User: Which surface of this ArsR family transcriptional regulator does the nanobody cover?

Target sequence: MPKISTEKKDKIKEQIIFYLYSIFPKQIFTSDIAKELARDEEFIKDLLRDLEKNELVVKIKKNPQGTEYIRRSRWRISNKAHEIYQRSQKKSFTSEDI

Starting nanobody: QVQLQESGGGLVQAGGSLRLSCAASGSISEIYYMGWYRQAPGKQRELLASIYSDGDTYYADSVKDRFTISRDNAKNTVYLQINSLKPEDTAVYYCNSGDALDLSPSGDYWGQGTQVTVSS

Co-folded model of the target and the binder:
Amino acid sequence: MPKISTEKKDKIKEQIIFYLYSIFPKQIFTSDIAKELARDEEFIKDLLRDLEKNELVVKIKKNPQGTEYIRRSRWRISNKAHEIYQRSQKKSFTSEDI
Amino acid sequence: QVQLQESGGGLVQAGGSLRLSCAASGSISEIYYMGWYRQAPGKQRELLASIYSDGDTYYADSVKDRFTISRDNAKNTVYLQINSLKPEDTAVYYCNSGDALDLSPSGDYWGQGTQVTVSS
Repeated sequence: MPKISTEKKDKIKEQIIFYLYSIFPKQIFTSDIAKELARDEEFIKDLLRDLEKNELVVKIKKNPQGTEYIRRSRWRISNKAHEIYQRSQKKSFTSEDI
Repeated sequence: QVQLQESGGGLVQAGGSLRLSCAASGSISEIYYMGWYRQAPGKQRELLASIYSDGDTYYADSVKDRFTISRDNAKNTVYLQINSLKPEDTAVYYCNSGDALDLSPSGDYWGQGTQVTVSS
């Protein structure tokens, strides 16, 4: 039996996406995401890999100088996921129907 | 600390084009992204385009067919090509960069802005 249910993992993945959306266009270390959500860093890392596989987040592979070497991984919400969530937020407005 | 200086704004007729420049200086090794915003009088500042250290780009829906962001690493300069300008594009255009290690708003760097005015 898995330690954490698929339903709970999906909820934590949603929390990760929402947090990354809230800081857009910034990018952030895996460890800082884990701290924000009060979760184990290796657990958050595994969820981020699943989210990356589904193109919902982007792993930053290059340092600021543009070389591919990075000692610590950074993440941001993907442009695709950002557009989806942004349109969803735009639908949250006061009723105009009389 | 990072200093950003915008240039290239001005008065242009509708349908025209401008190329905005943002030169970065100072502690530039900590810049993970650079972006362009604009603010018209009485409106909130809006994000137009960003370019990341990995070369990936973002464009807001309102501008993605008309605006192009690019970077010249040798000059530490980011450009925004703004085409097919409309009077509603009239605003102060701001360059922004961010330090990914400082998540507070004080970790963001802003230029002083350059005015773009589009006449009909």

Reply: It covers the target's loop from Phe24 to Phe29, a second loop around Pro64, the strand bearing Arg74 and Arg76, and a helix including Asn79. All structures and substitution effects here are computed, not measured. Numbering runs sequentially along each chain, without an antibody numbering scheme.

User: What happens on changing the binder's aspartate 54 to tryptophan, in CDR2?

Reply: The candidate is predicted to bind more weakly than the starting design. Asp54 only grazes the target's Ile60 and Lys62, and with tryptophan there is no reliable pose to inspect. A large ring may be hard to accommodate there. The starting design remains the incumbent, the best so far.

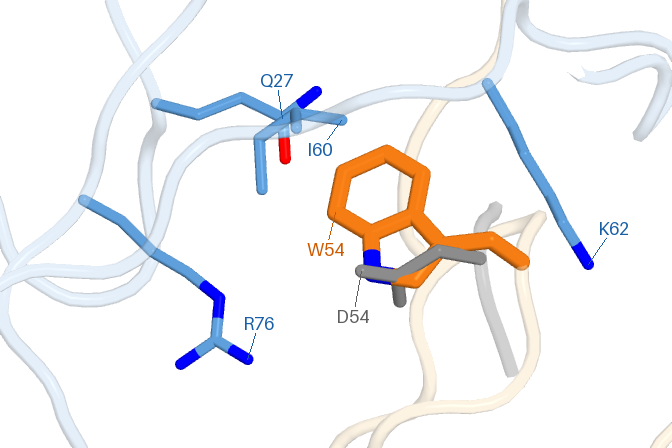
Aspartate 54 to tryptophan, overlaid on the earlier pose near Gln27, Ile60, Lys62 and Arg76, with the old side chain gray, the new one orange and target residues blue. These views use one predicted model apiece and draw its polar contacts as dashes; the text follows the consensus of the predictions, so the two can differ.

User: And aspartate 108 to serine, in CDR3?

Reply: Predicted binding is far weaker. Asp108 forms a salt bridge with the target's Lys26, which neutral serine cannot reproduce. Losing that attraction is a plausible cause, though the candidate has no dependable pose to confirm it. Asp108 stays.

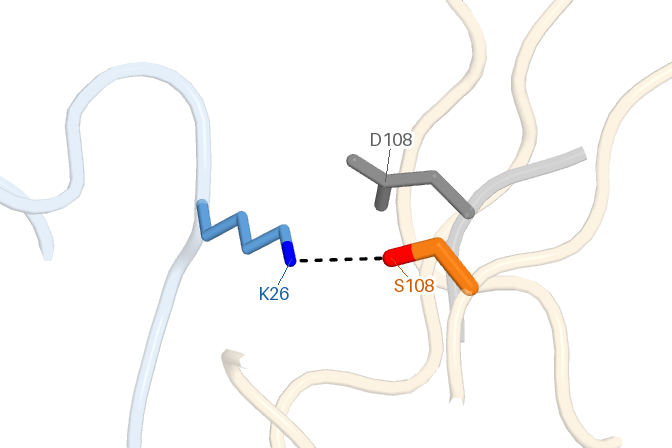
Aspartate 108 to serine, beside the target's Lys26.

User: What about isoleucine 31 to serine in CDR1, together with tyrosine 59 to glutamine in CDR2?

Reply: This pair is predicted to bind more tightly and becomes the incumbent. Ser31 rests against the target's Pro64, which isoleucine only brushed, while Gln59 lightly touches the target's Asn79, where tyrosine had no steady contact.

The pose also shifts. The binder's Glu30 gains a hydrogen bond to Gln65, its Ser53 gains one to the Pro64 backbone, and its Tyr52 meets Gln27, while its Tyr32 stops packing against Gln27, Pro64 and Arg74. A smaller residue 31 may let the Pro64 loop settle closer, but neither substitution can take the credit alone.

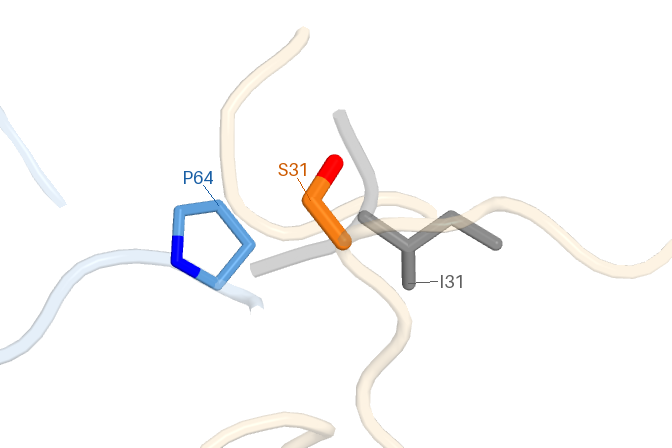
Isoleucine 31 to serine, beside the target's Pro64.

User: How does serine 53 to asparagine fare, in CDR2?

Reply: It is expected to bind more weakly, so Ser53 stays. Asparagine lies against the target's Pro64 but loses serine's hydrogen bond to that backbone. The binder's Glu30 and Ser31 also lose their contacts with this loop, despite some new packing elsewhere. The short hydroxyl seems better suited to the spacing.

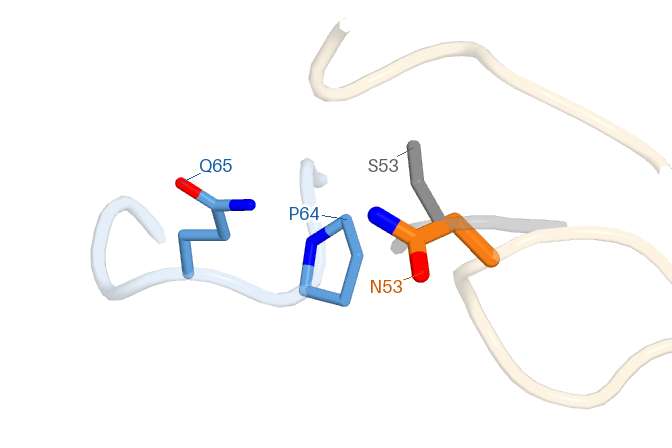
Serine 53 to asparagine, near the target's Pro64 and Gln65.

User: What of leucine 103 to glutamate with serine 106 to glutamine, both in CDR3?

Reply: Together they weaken predicted binding and are dropped. Leu103 packs against the target's Lys26 and Ile28, while Ser106 has no lasting contact. Putting a charge beside the nonpolar Ile28 could be costly, but the pose is uncertain and the two effects cannot be separated.

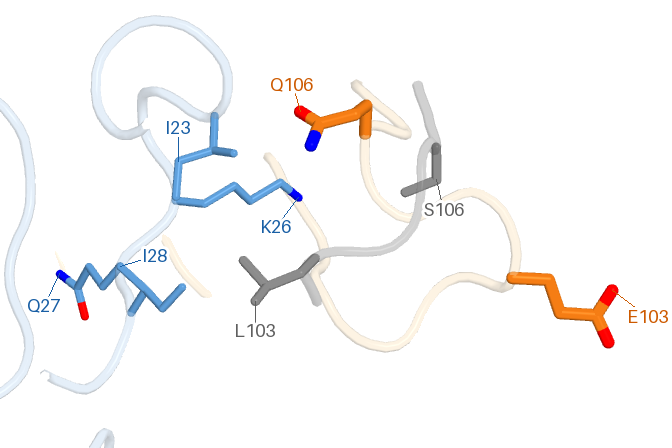
Leucine 103 to glutamate and serine 106 to glutamine, overlaid on the earlier pose near the target's Ile23, Lys26, Gln27 and Ile28.

User: And tyrosine 58 to lysine, in CDR2?

Reply: The prediction is for much weaker binding, so the incumbent holds. Tyr58 lies against the target's Asn79, whereas the lysine candidate finds no convincing pose. Replacing a ring with a charged chain near the target's Arg76 may both sacrifice packing and introduce repulsion.

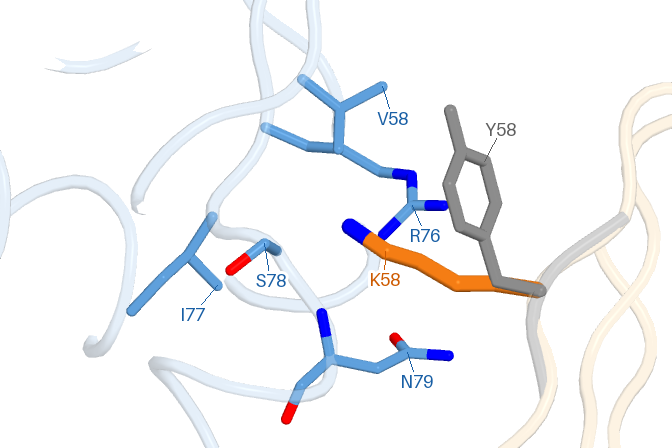
Tyrosine 58 to lysine, overlaid on the earlier pose near the target's Val58, Arg76, Ile77, Ser78 and Asn79.

User: What does aspartate 54 to phenylalanine do?

Reply: It binds more weakly in the prediction and is set aside. In the incumbent, Asp54 shares a backbone-to-backbone hydrogen bond with the target's Pro64. Phenylalanine instead packs against the target's Gln27 and Ile60, and that bond disappears. The new packing apparently fails to compensate.

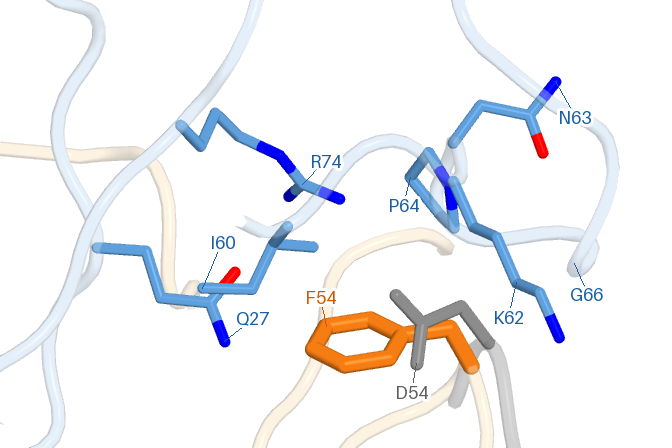
Aspartate 54 to phenylalanine, among the target's Gln27, Ile60, Pro64 and Arg74.

User: How about alanine 100 to leucine, in CDR3?

Reply: Weaker binding is predicted, and Ala100 remains. Both residues pack against the target's Gln27 and hydrogen-bond to it through the backbone, so the extra bulk adds no partner. The binder's Tyr52 meanwhile loses its own contact with Gln27, which hints at crowding.

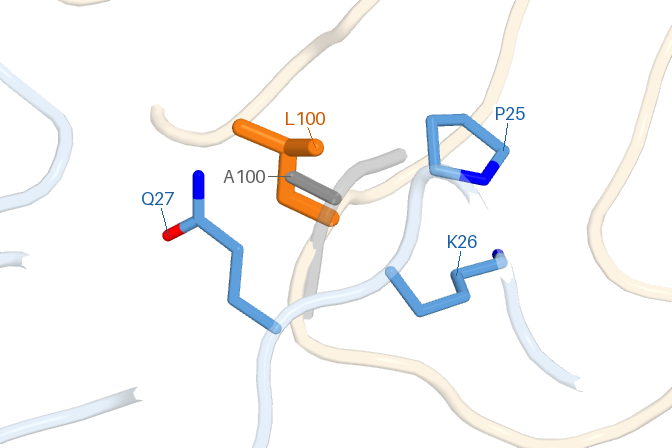
Alanine 100 to leucine, near the target's Pro25, Lys26 and Gln27.

User: What happens with serine 53 to glutamine plus leucine 101 to arginine, the latter in CDR3?

Reply: The candidate is predicted to bind more weakly, so neither is kept. Gln53 loses the hydrogen bond to the target's Pro64, and the binder's Glu30 and Ser31 let go of that loop, as they do with asparagine. Arg101 keeps leucine's packing against the target's Arg74 and adds Phe29, but brings two positive charges together. Either substitution could be responsible.

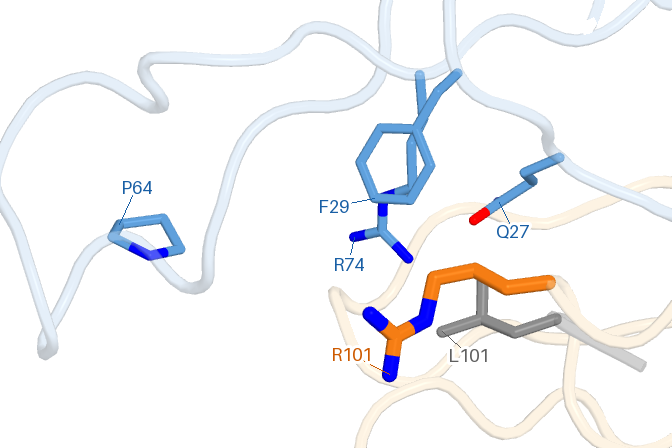
Leucine 101 to arginine, near the target's Gln27, Phe29, Pro64 and Arg74.

User: And aspartate 54 to glycine?

Reply: Glycine weakens predicted binding, so Asp54 stays. The backbone hydrogen bond to the target's Pro64 fades to a glancing contact. Since both larger and smaller replacements fall short, size alone is an unlikely explanation. Aspartate may help shape the binder's loop while suiting the positive charges nearby.

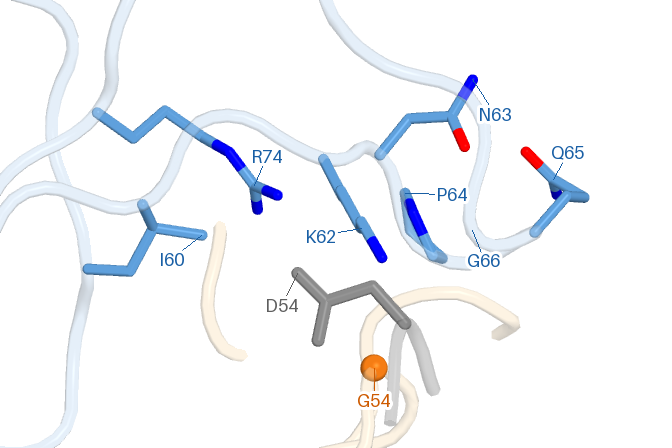
Aspartate 54 to glycine, near the target's Lys62, Pro64 and Arg74.

User: What about tyrosine 58 to leucine?

Reply: Leucine is predicted to bind more tightly, giving a new incumbent. Where tyrosine packs only against the target's Asn79, leucine also reaches Phe24 and Arg76. Hydrogen bonds involving the backbone appear between the binder's Thr57, Gln59 and Asp61 and the target's Arg76, Asn79 and Glu83, respectively. A compact nonpolar side chain probably lets this whole stretch lie closer.

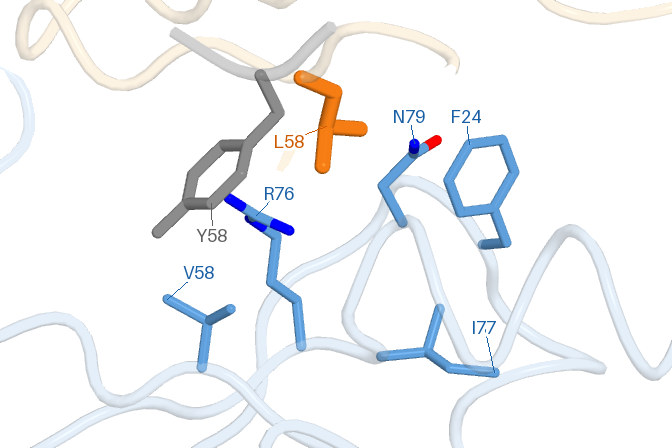
Tyrosine 58 to leucine, near the target's Phe24, Arg76 and Asn79.

User: How does tyrosine 52 to histidine fare, in CDR2?

Reply: Predicted binding falls sharply, and Tyr52 is retained. Tyrosine hydrogen-bonds to the backbone of the target's Pro25 and packs against Pro25, Gln27 and Arg76. Histidine packs and hydrogen-bonds only with Gln27. The binder's Thr57 also loses its bond to Arg76, and its Leu101 leaves Arg74. The smaller ring seems unable to span the target's loop and strand.

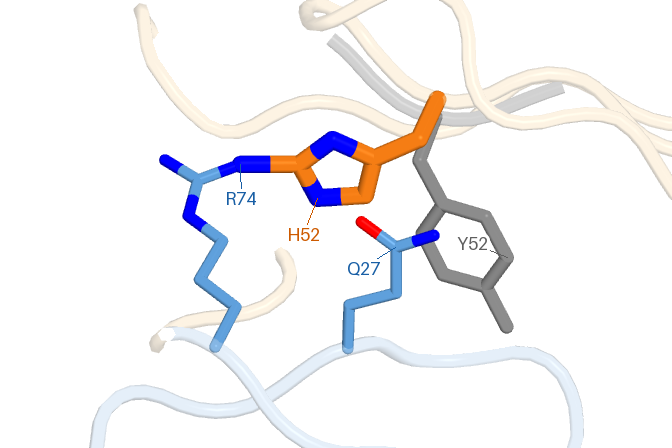
Tyrosine 52 to histidine, with the old binder overlaid on the new pose near the target's Gln27 and Arg74.

User: And leucine 58 to tryptophan?

Reply: This candidate is expected to bind more weakly, so Leu58 stays. Tryptophan keeps the target's Phe24 and Asn79, adds a hydrogen bond to Asn79 and reaches His82, but gives up Arg76. The binder's Thr57 loses its bond to Arg76, and its Asp54 loses packing against Pro64 and a salt bridge with Arg74. CDR3 gains contacts, yet the bulky ring appears to unseat CDR2.

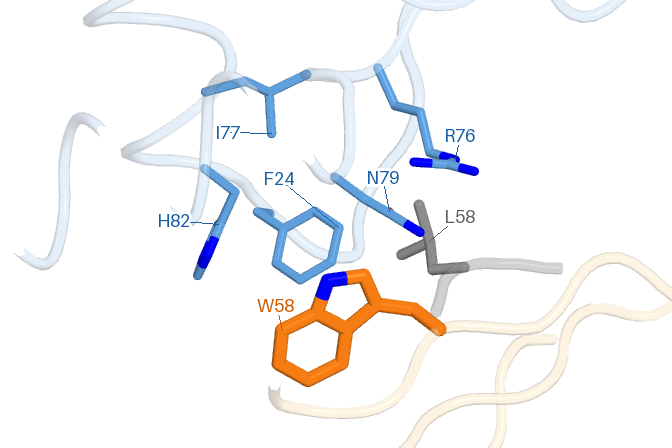
Leucine 58 to tryptophan, near the target's Phe24, Arg76, Asn79 and His82.

User: What of aspartate 54 to arginine, combined with aspartate 99 to leucine in CDR3?

Reply: The pair is predicted to bind far more weakly and is discarded. Asp54 now packs and hydrogen-bonds with the target's Pro64 and pairs with Arg74, while Asp99 merely skims the target's Lys26. Arginine would turn an attraction to Arg74 into repulsion, but with no reliable pose and two acids removed, the cause is unsettled.

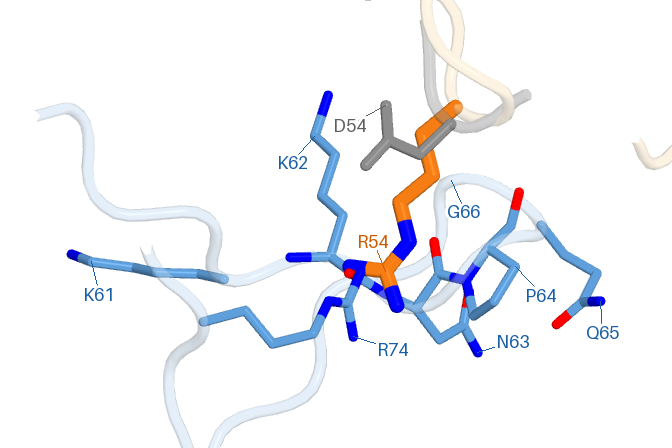
Aspartate 54 to arginine, overlaid on the earlier pose near the target's Lys62, Pro64 and Arg74.

User: What does aspartate 99 to valine do alone?

Reply: It makes predicted binding much weaker, with no trustworthy pose, so Asp99 stays. Its faint contact with the target's Lys26 does not explain so large a loss. It might support the shape of CDR3 or offer longer-range attraction. Position 99 could therefore account for the previous result too.

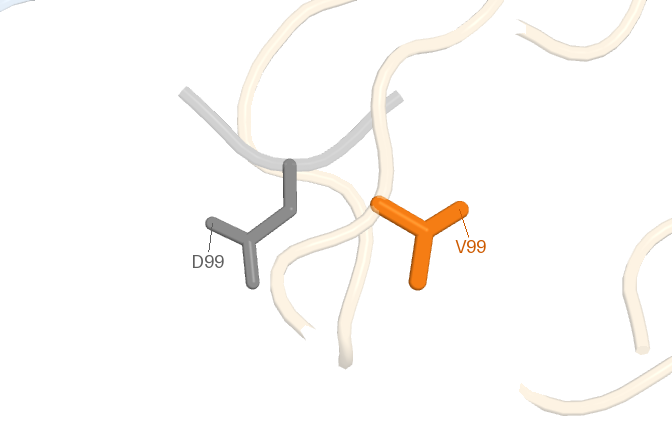
Aspartate 99 to valine, overlaid on the earlier pose, with no target residue close enough to draw.

User: How about glutamate 30 to lysine in CDR1, with leucine 58 to tyrosine?

Reply: Predicted binding is about the same, and the incumbent keeps its place. Either residue at position 30 only brushes the target's Pro64 and Gln65. Tyr58 gives up the target's Phe24 but hydrogen-bonds to Arg76. The binder's Ala100 gains packing, while its Asp54 and Thr57 lose contacts. Lys30 might offset the loss of leucine, but it is never tested alone.

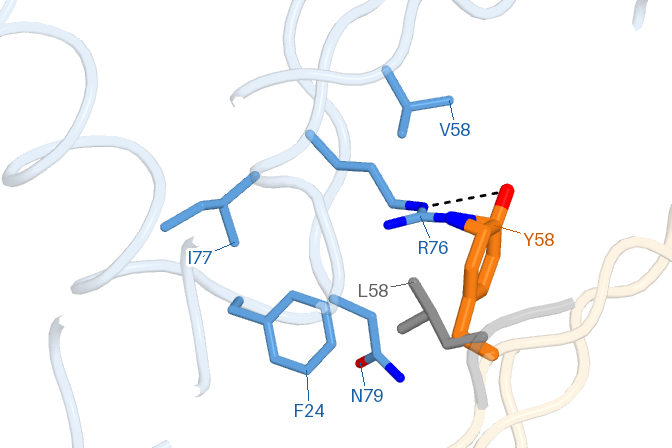
Leucine 58 to tyrosine, near the target's Phe24, Arg76 and Asn79.

User: And leucine 58 to glutamate?

Reply: Far weaker binding is predicted, so leucine remains. Its packing against the target's Phe24, Arg76 and Asn79 gives way to an unresolved pose. Although glutamate could in principle pair with Arg76, both it and lysine fare badly here, suggesting that the site favors nonpolar surface over either charge.

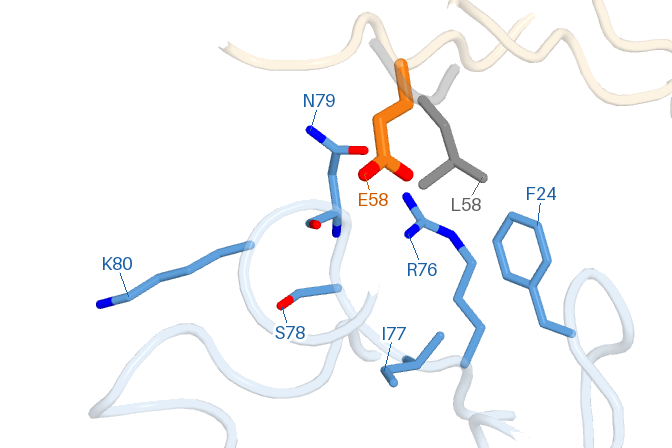
Leucine 58 to glutamate, overlaid on the earlier pose near the target's Phe24, Arg76, Asn79 and Lys80.

User: What happens with glutamine 59 to tyrosine?

Reply: Restoring tyrosine tightens predicted binding, and this candidate becomes the incumbent. Both residues make the same backbone hydrogen bond to the target's Asn79, so the contacts do not explain the gain. It does suggest that Ser31 was the useful half of the earlier pair, although position 58 has changed since then.

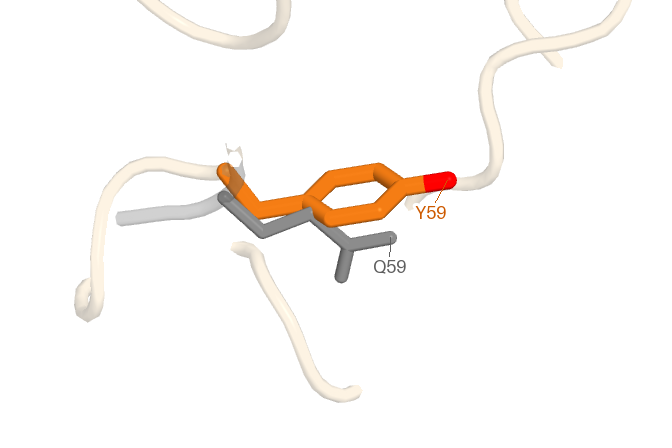
Glutamine 59 to tyrosine, with no target residue close enough to draw.

User: And leucine 101 to methionine?

Reply: Methionine is predicted to bind more tightly and is carried forward. Leucine packs against the target's Gln27 and Arg74, whereas methionine contacts Phe29, Pro64 and Arg74. Its flexible, unbranched chain can apparently reach both target loops without adding a charge. The binder's Asp56 also gains a hydrogen bond to Gln27, and its Leu103 meets the target's Asp32.

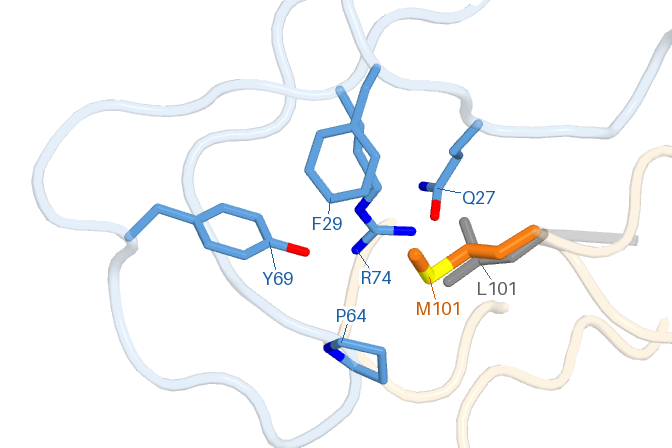
Leucine 101 to methionine, near the target's Gln27, Phe29, Pro64, Tyr69 and Arg74.

User: Which design comes out best overall?

Reply: The Met101 candidate, which is predicted to bind far more tightly than the start and has a confidently modelled interface. It carries isoleucine 31 to serine, tyrosine 58 to leucine and leucine 101 to methionine, with position 59 back to tyrosine.

Final nanobody: QVQLQESGGGLVQAGGSLRLSCAASGSISESYYMGWYRQAPGKQRELLASIYSDGDTLYADSVKDRFTISRDNAKNTVYLQINSLKPEDTAVYYCNSGDAMDLSPSGDYWGQGTQVTVSS

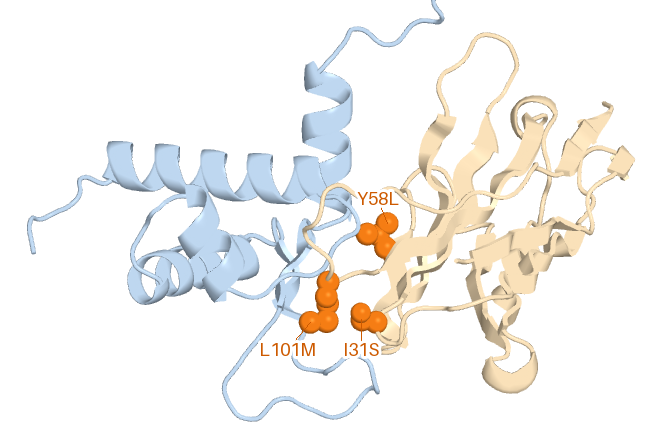
The final complex, with the target pale blue, the binder pale orange and side chains that differ from the start as orange spheres.

User: What does this target want from a binder?

Reply: The predictions favor a close fit led by CDR2. The binder's Tyr52 supplies a long aromatic side chain spanning the target's Pro25, Gln27 and Arg76, and its Leu58 supplies compact nonpolar packing against Phe24 and Arg76, with backbone hydrogen bonds on either side from Thr57 and Tyr59. Small serines at binder positions 31 and 53 suit the target's Pro64 loop, while the binder's Asp54 and Asp56 pair with Arg74 and Arg76.

In CDR3, the predictions favor a small residue at 100, a flexible nonpolar one at 101 and, less certainly, leucine at 103. They also favor keeping Asp99 and Asp108, although neither has a steady contact in the final model. They argue against charge or tryptophan at 58, histidine at 52, longer side chains at 53 and 100, and aromatic rings or glycine at 54.